# Substitutions in a nanobody against ribosomal protein uL29

The target is large ribosomal subunit protein uL29 from Bacteroidota.

Target sequence: MTIKETKEEIRGLDDAALATKIAEQQTALQRLKFSHAISQIENPSSIRDAKRMVARLKTEQTARQIAKSK

Starting nanobody, numbered sequentially along the chain: DVQLVESGGGLVQAGGSLRVSCAASGRTSSIYATGWFRQAPGKEREFVAAINLFLFKTYYADSVKGRFTISRDSAKNTVYLQMNSLKPEDTAVYYCAADLNVENLNPRRPENYNYWGQGTQVTVSS

Co-folded model of the target and the binder:
Amino acid sequence: MTIKETKEEIRGLDDAALATKIAEQQTALQRLKFSHAISQIENPSSIRDAKRMVARLKTEQTARQIAKSK
Amino acid sequence: DVQLVESGGGLVQAGGSLRVSCAASGRTSSIYATGWFRQAPGKEREFVAAINLFLFKTYYADSVKGRFTISRDSAKNTVYLQMNSLKPEDTAVYYCAADLNVENLNPRRPENYNYWGQGTQVTVSS
């Protein structure tokens, strides 16, 4: 997926769906980290990619919170 | 549980284009990846393309790279495979599959997919 396509997908989530997606992504990331620590996963760059996705989701959530503080 | 329904198969001339669709229903929020596989008569099922909805990444078999494009419409819970520059060798039943386990990192392995559609026939005539 392109950077533009990813941003559109994230912006299409309402606040509740965004919060749920963040929680799901963080849980899945922890499971992926654990699997890698035990038995070195086939695609270790996937942990880096997953961390980046969590960061992008949280950036959007923070931007929405800032917009609402007015 | 997840149900997958493929559509859009048919007969097309070599060099032509076709788009197949995989509509998902049920527990669609649990799907981490959607893959396309194909099987020609007398051959083993082979990987075609996948989209990982957790990592936001796409994957392609070397034989289709540059010709096929996988995409998603999240509003419709539908994954598409756009097939351009079709060759007779692309003739097969095309299956979509859903992977619900984030720990399955190899999108090319059919064993890693939990749910499968019934397939759609694509026939490319010369």

None of these nanobodies was made or assayed, and all structures and binding effects are computed predictions.

## Side chains of CDR2 and CDR3

Phe54→Leu, in CDR2, scored below the starting design, which remained the current lead. The phenylalanine had lain against target Gln25, Ala28, Leu32 and Ala50, with a backbone hydrogen bond to Gln25. With leucine, the nanobody could not be placed reliably, suggesting that this largely nonpolar patch needs more than just a hydrophobic side chain.

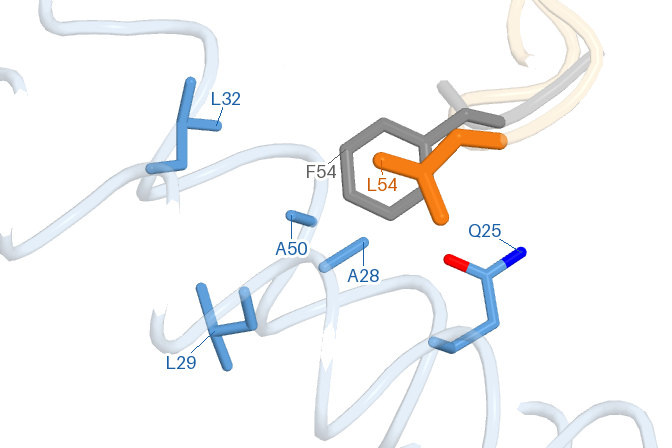
Phe54→Leu beside target Gln25, Ala28, Leu32 and Ala50, with the old side chain gray, the new one orange and target residues blue. Dashes in these pictures mark polar contacts in a single prediction; a bond that most other predictions lack is treated as absent in the text.

Leu105→Gln, in CDR3, strengthened predicted binding and became the current lead. Leucine had packed against target Leu32, Ile41 and Ser46. Glutamine kept Ile41, reached Glu42, and added a backbone hydrogen bond with Asn43 and a hydrogen bond to Ser46. An amide probably suits this partly polar loop region, enough to offset the loss of binder Glu103's hydrogen bond to target Ser35.

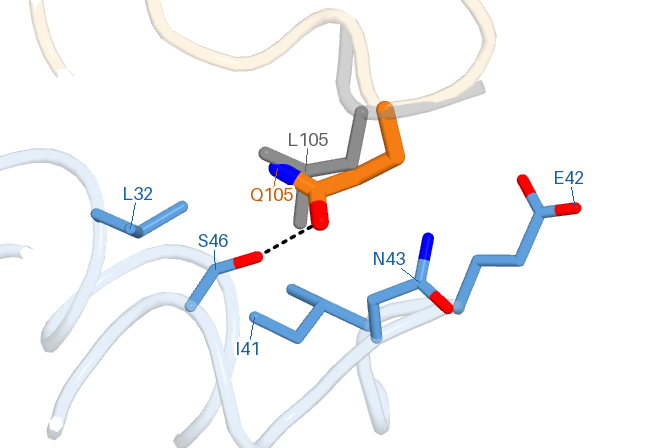
Leu105→Gln with target Leu32, Ile41, Glu42, Asn43 and Ser46.

Ala33→Val/Lys57→Arg scored level with the current lead and was not kept. Neither residue at CDR1 position 33 touched the target consistently. In CDR2, arginine retained the lysine's salt bridge to target Asp49, as expected when one positive side chain replaces another, though not its packing there.

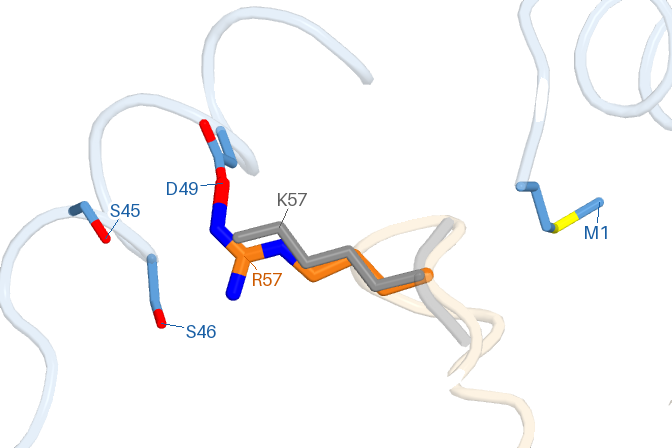
Lys57→Arg near target Ser46 and Asp49.

Val102→Pro left predicted binding essentially unchanged, so valine stayed. It had packed on target Ala28 and Arg31, whereas proline met only Ala28. Binder Glu103 picked up packing on Arg31, while Gln105 lost its contact with target Glu42 and its hydrogen bond to Ser46. Any benefit from stiffening CDR3 may have been cancelled by these losses.

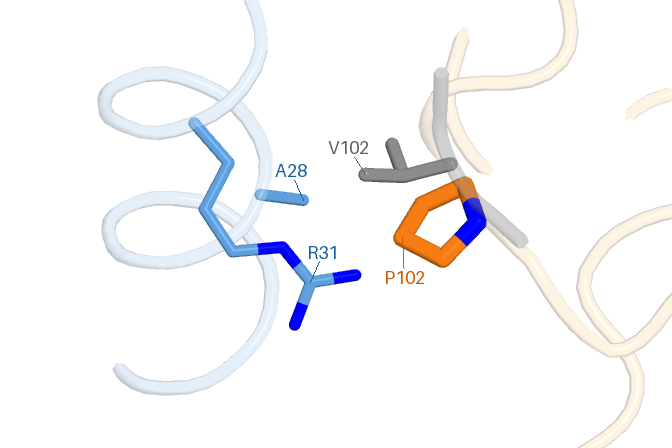
Val102→Pro facing target Ala28 and Arg31.

With Leu53→Trp, the modelled interface neither improved nor deteriorated, and leucine was retained. Both residues made a backbone hydrogen bond with target Lys21, and the larger ring found no new partner. Nor did the variant profit from added CDR3 contacts with target Ser35 and Asn43.

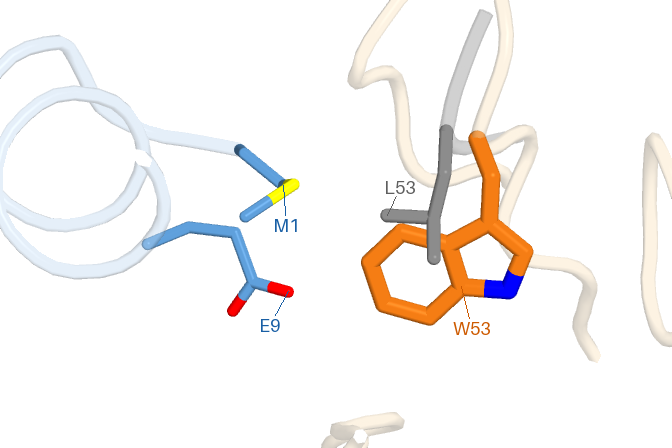
Leu53→Trp near target Met1 and Glu9.

## Around target Ala28 and Met1

Tyr32→Leu/Val102→Pro scored above the current lead and replaced it. Both new side chains preserved their predecessors' packing, binder Leu32 on target Ala28 and Pro102 on Ala28 and Arg31. Binder Leu53 gained target Met1 and Glu9, and Glu103 settled against Ser35, although Gln105 lost its hydrogen bonds. Since proline alone had been neutral, the smaller CDR1 residue probably mattered, by itself or together with proline.

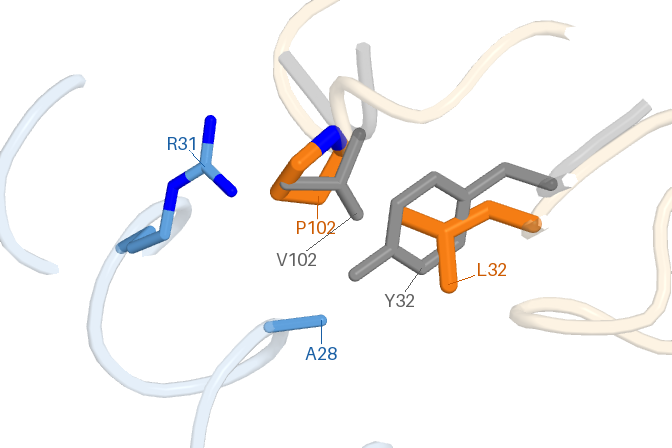
Tyr32→Leu/Val102→Pro around target Ala28 and Arg31.

Predicted binding was much weaker with Ile51→Trp, which was set aside. Like isoleucine, tryptophan packed only on target Met1, and binder Leu53 gained a backbone hydrogen bond with target Gln25. These contacts do not explain the drop, though the bulky ring may have been hard to accommodate among its neighbours in this version of CDR2.

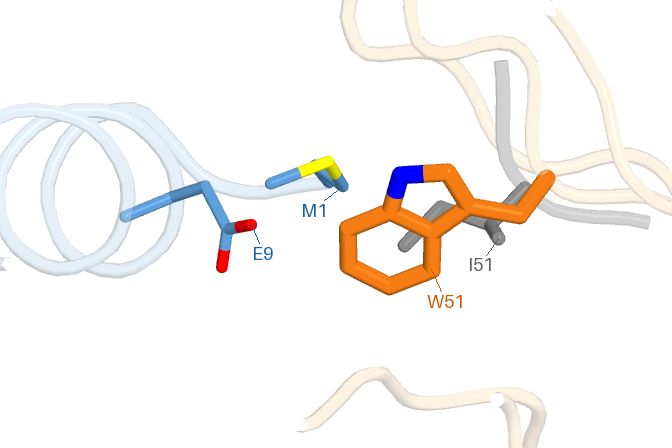
Ile51→Trp beside target Met1 and Glu9.

The modelled interface deteriorated sharply with Ser29→Arg/Pro102→Gly, and the current lead stood. Position 29 stayed at the fringe, near target Glu24, while glycine gave up proline's packing on Ala28 and Arg31. Binder Leu32 also lost Ala28, and Glu103 lost its salt bridge to Arg31. New bonds from binder Asn106 and Arg109 to target Glu42 did not compensate. Glycine's flexibility and lack of a side chain are plausible causes, but it was not tried alone.

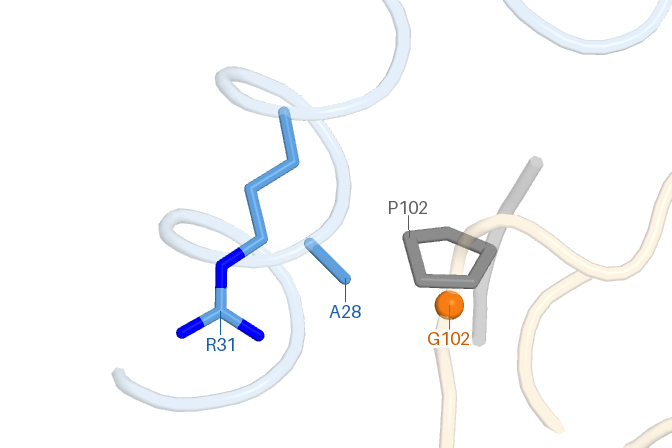
Pro102→Gly opposite target Ala28 and Arg31.

## The CDR2 loop and the target helices

Leu53→Ile/Phe54→Met/Phe56→Ile scored far below the current lead and was discarded. Leu53 had packed on target Met1 and Glu9, Phe54 on its usual patch, now including Leu29, and Phe56 on Met1, Thr6, Glu9, Ile10, Lys21 and Met53. The variant had no dependable binding geometry. Removing both rings probably cost much buried surface, although the blame cannot be divided among the substitutions.

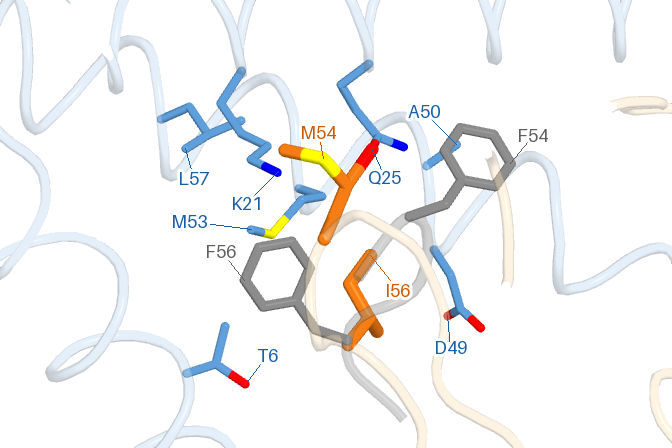
Phe54→Met/Phe56→Ile among target Thr6, Lys21, Gln25, Ala50 and Met53.

Phe54→Tyr made predicted binding far weaker and was dropped too. Where phenylalanine had nestled among target Gln25, Ala28, Leu29, Leu32 and Ala50, tyrosine left the complex without a trustworthy model. It adds only a hydroxyl, so the site may lack room or a hydrogen-bonding partner for that group.

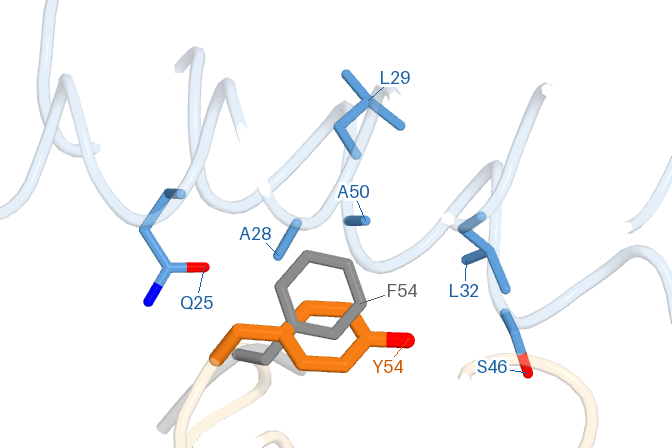
Phe54→Tyr amid target Gln25, Ala28, Leu29, Leu32 and Ala50.

Thr58→Trp scored well below the current lead and was not adopted. Threonine had only grazed target Met1. Tryptophan packed on it, but binder Ile51 and Leu53 lost that same contact, as though displaced. Binder Glu103 also lost its salt bridge to target Arg31, and new CDR3 hydrogen bonds to Ser35 and Ser46 did not rescue the variant.

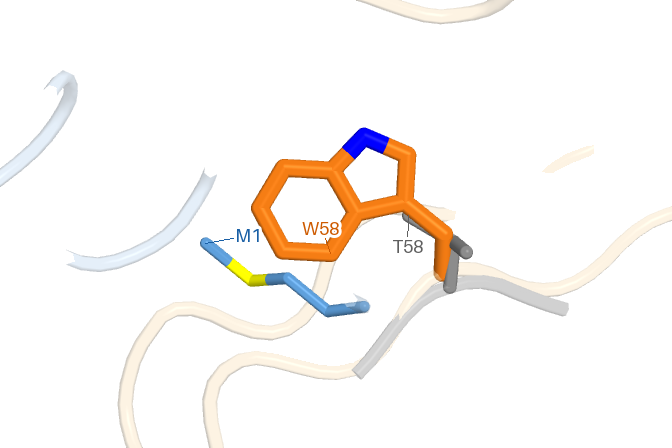
Thr58→Trp next to target Met1.

The modelled interface deteriorated greatly with Thr58→Met/Asn101→Asp/Glu103→Gln, so none was carried forward. Methionine packed on target Met1. The salt bridge to target Arg31 moved from binder position 103 to Asp101, whose predecessor had hardly reached it, and Gln103 hydrogen-bonded to Ser35. These reasonable-looking contacts leave the decline unexplained. The relocated charge or the larger residue at 58 could have been responsible.

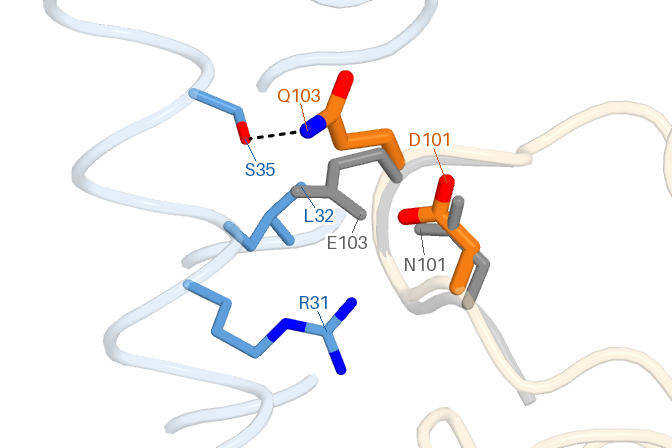
Asn101→Asp/Glu103→Gln by target Arg31, Leu32 and Ser35.

Phe56→Ile/Thr58→Val/Glu103→Ile also left the current lead in place, with much weaker predicted binding. No reliable arrangement of the complex emerged. The variant removed the ring spanning target Met1, Thr6, Glu9, Ile10, Lys21 and Met53, a hydroxyl near Met1, and the charge paired with Arg31. Any of these could have mattered.

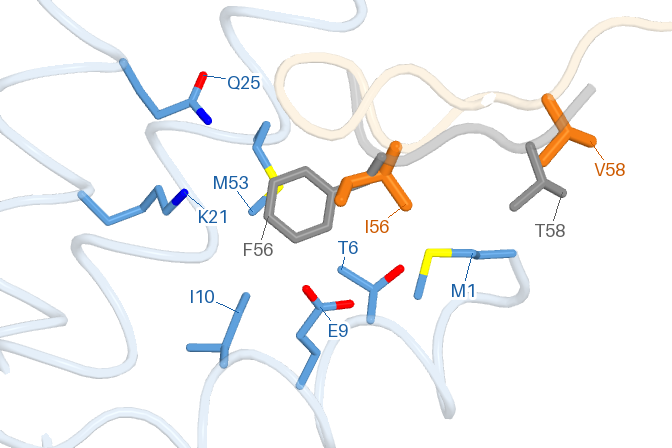
Phe56→Ile/Thr58→Val near target Met1, Thr6, Glu9, Ile10, Lys21 and Met53.

## Contacting residues and their neighbours in the three loops

Pro102→Tyr fell far below the current lead in score, and proline was kept. Tyrosine retained target Ala28 and reached Glu24 with packing and a hydrogen bond, but abandoned Arg31. Binder Leu32 lost target Ala28, Phe54 lost Leu29, and Glu103 lost Ser35. A large ring probably crowded a spot that compact valine and proline had fitted.

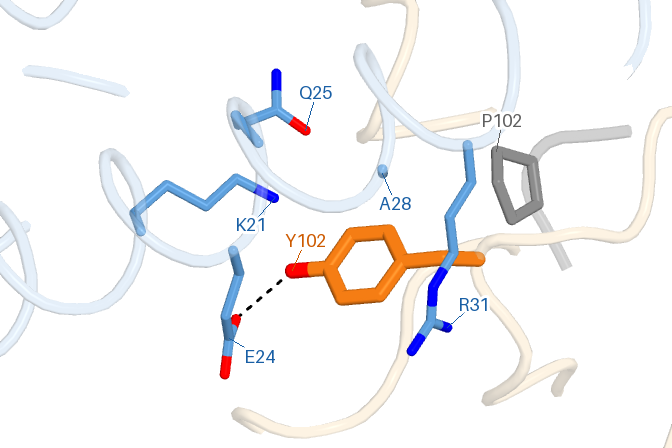
Pro102→Tyr alongside target Glu24, Ala28 and Arg31.

Ala33→Val, this time alone, improved the modelled interface and became the current lead. Neither side chain had a lasting target contact, so any effect was presumably indirect, perhaps through packing within the nanobody. Its earlier neutral result had come alongside Arg57 and before binder Leu32 and Pro102 were present, so the benefit may depend on context.

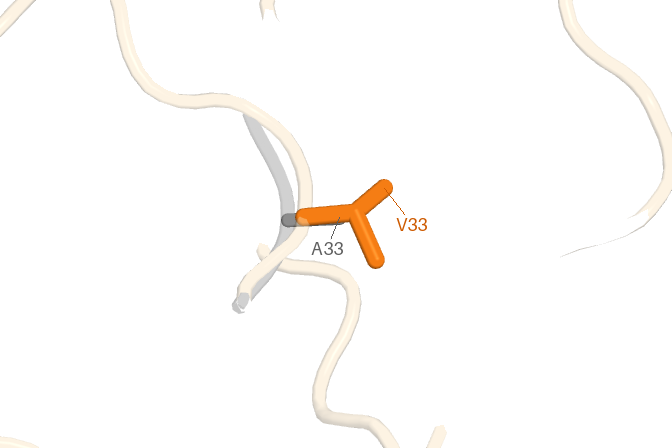
Ala33→Val, with no target residue close enough to be drawn.

Ile51→Trp/Asn52→Asp/Lys57→Arg gave stronger predicted binding, and all three entered the current lead. Where isoleucine had met only target Met1, tryptophan also packed on Glu5 and Glu9 and hydrogen-bonded to Glu9, as its ring NH allows. Asp52 just brushed Met1, and Arg57 maintained the salt bridge to Asp49. Binder Thr58 gained packing on Met1 and a hydrogen bond to its backbone, while Leu53 let go of it. Tryptophan alone had been very costly, so its companions or the newly present Val33 may have let it sit differently.

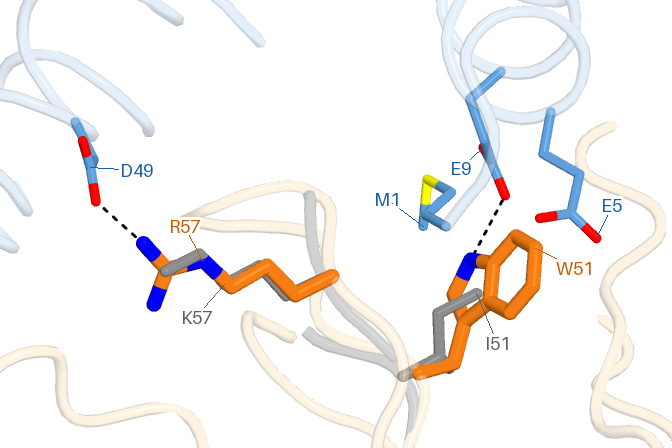
Ile51→Trp/Lys57→Arg with target Met1, Glu5, Glu9 and Asp49.

Asp99→Asn scored higher than the current lead and took its place. This CDR3 position had no persistent target contact before or after. Binder Gln105 gained packing on target Leu32, while Glu103 lost packing on Arg31. Removing a charge while keeping the shape may have adjusted the loop, but the contacts offer no clear explanation.

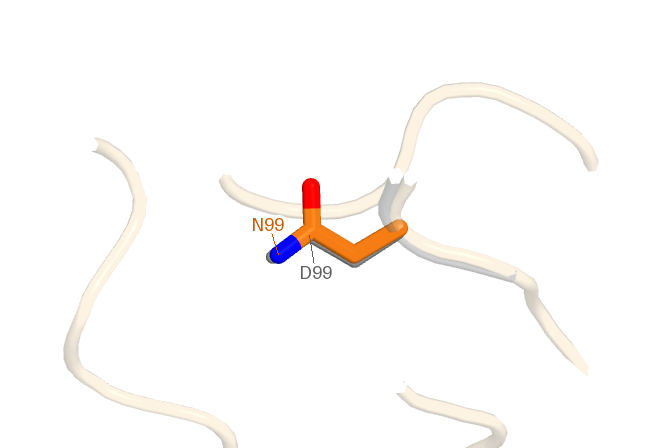
Asp99→Asn, which lies too far from the target for any of its residues to be drawn.

With Phe54→Trp, predicted binding was much weaker, and phenylalanine stayed. Tryptophan kept the backbone hydrogen bond to target Gln25 and most of the packing, but lost target Leu32. Binder Leu32, Phe56 and Gln105 lost target Ala28, Lys21 and Leu32, respectively, although Glu103 gained Ser35. Together with the leucine and tyrosine results, this suggests a site closely matched to phenylalanine's size and shape.

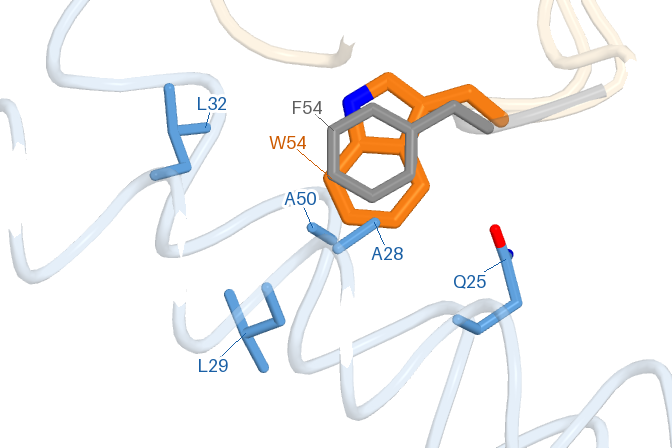
Phe54→Trp against target Gln25, Ala28, Leu29, Leu32 and Ala50.

The modelled interface deteriorated with the binder's Leu32→Ile, which was not kept. Leucine had rested on target Ala28, whereas isoleucine scarcely reached it. Branching closer to the backbone probably put the same nonpolar bulk in a less useful place.

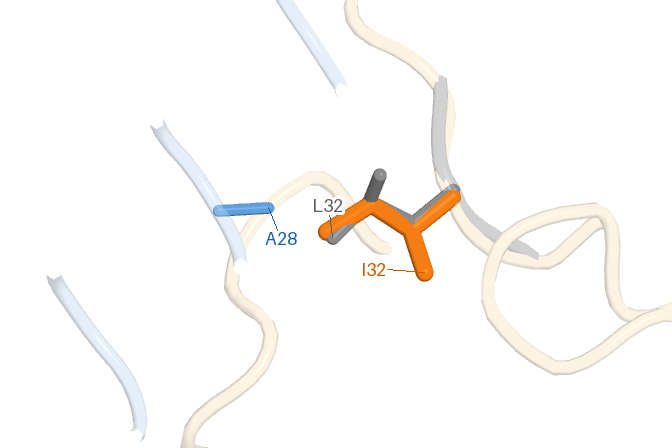
Binder Leu32→Ile opposite target Ala28.

## The complete interface

The best design was the lead formed by Asp99→Asn, carrying Tyr32→Leu/Ala33→Val/Ile51→Trp/Asn52→Asp/Lys57→Arg/Asp99→Asn/Val102→Pro/Leu105→Gln. It scored far above the starting nanobody, and its interface was modelled with confidence.

Final sequence: DVQLVESGGGLVQAGGSLRVSCAASGRTSSILVTGWFRQAPGKEREFVAAWDLFLFRTYYADSVKGRFTISRDSAKNTVYLQMNSLKPEDTAVYYCAANLNPENQNPRRPENYNYWGQGTQVTVSS

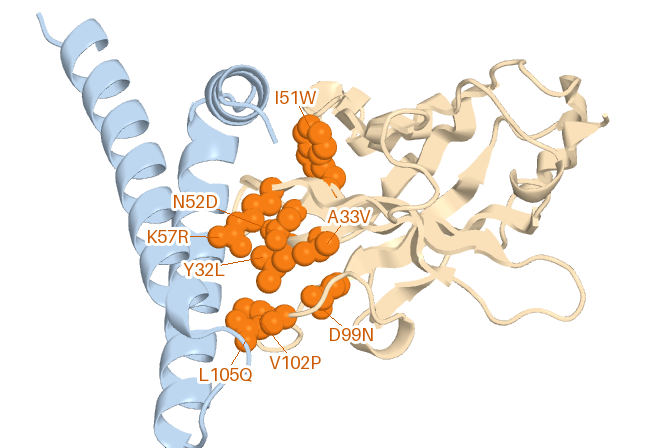
The whole final complex, with the target pale blue, the binder pale orange and side chains that differ from the start as orange spheres.

The predictions favor a hydrophobic CDR2 core. Binder Phe54 covered target Gln25, Ala28, Leu29, Leu32 and Ala50, and every replacement scored lower. Phe56 spread from target Met1 to Met53, though it was only ever changed in combination, and Leu55 lay on Ser46, Asp49 and Ala50. Around target Ala28, the models preferred leucine at binder position 32 and a compact residue, such as proline, at 102.

Around this core, the predictions favor complementary polar groups: binder Arg57 with target Asp49, framework Arg72 with Glu9, Glu103 and Asn101 with Arg31, and Arg109 with Glu42. Glutamine at binder position 105 suited the target's Ile41–Asn43 loop and Ser46. Near the target's N terminus, binder Thr58 bonded to the Met1 backbone, while Trp51 was favorable only in the company of Val33, Asp52 and Arg57. Val33 and Asn99 each helped without steady target contact.

The predictions argue against changing binder Phe54, placing a large ring at 58 or 102, or putting isoleucine at 32. Combinations that removed Phe56, Glu103 or the side chain at 102 also fared poorly. A new contact was no guarantee of stronger predicted binding, especially when neighbouring residues lost theirs.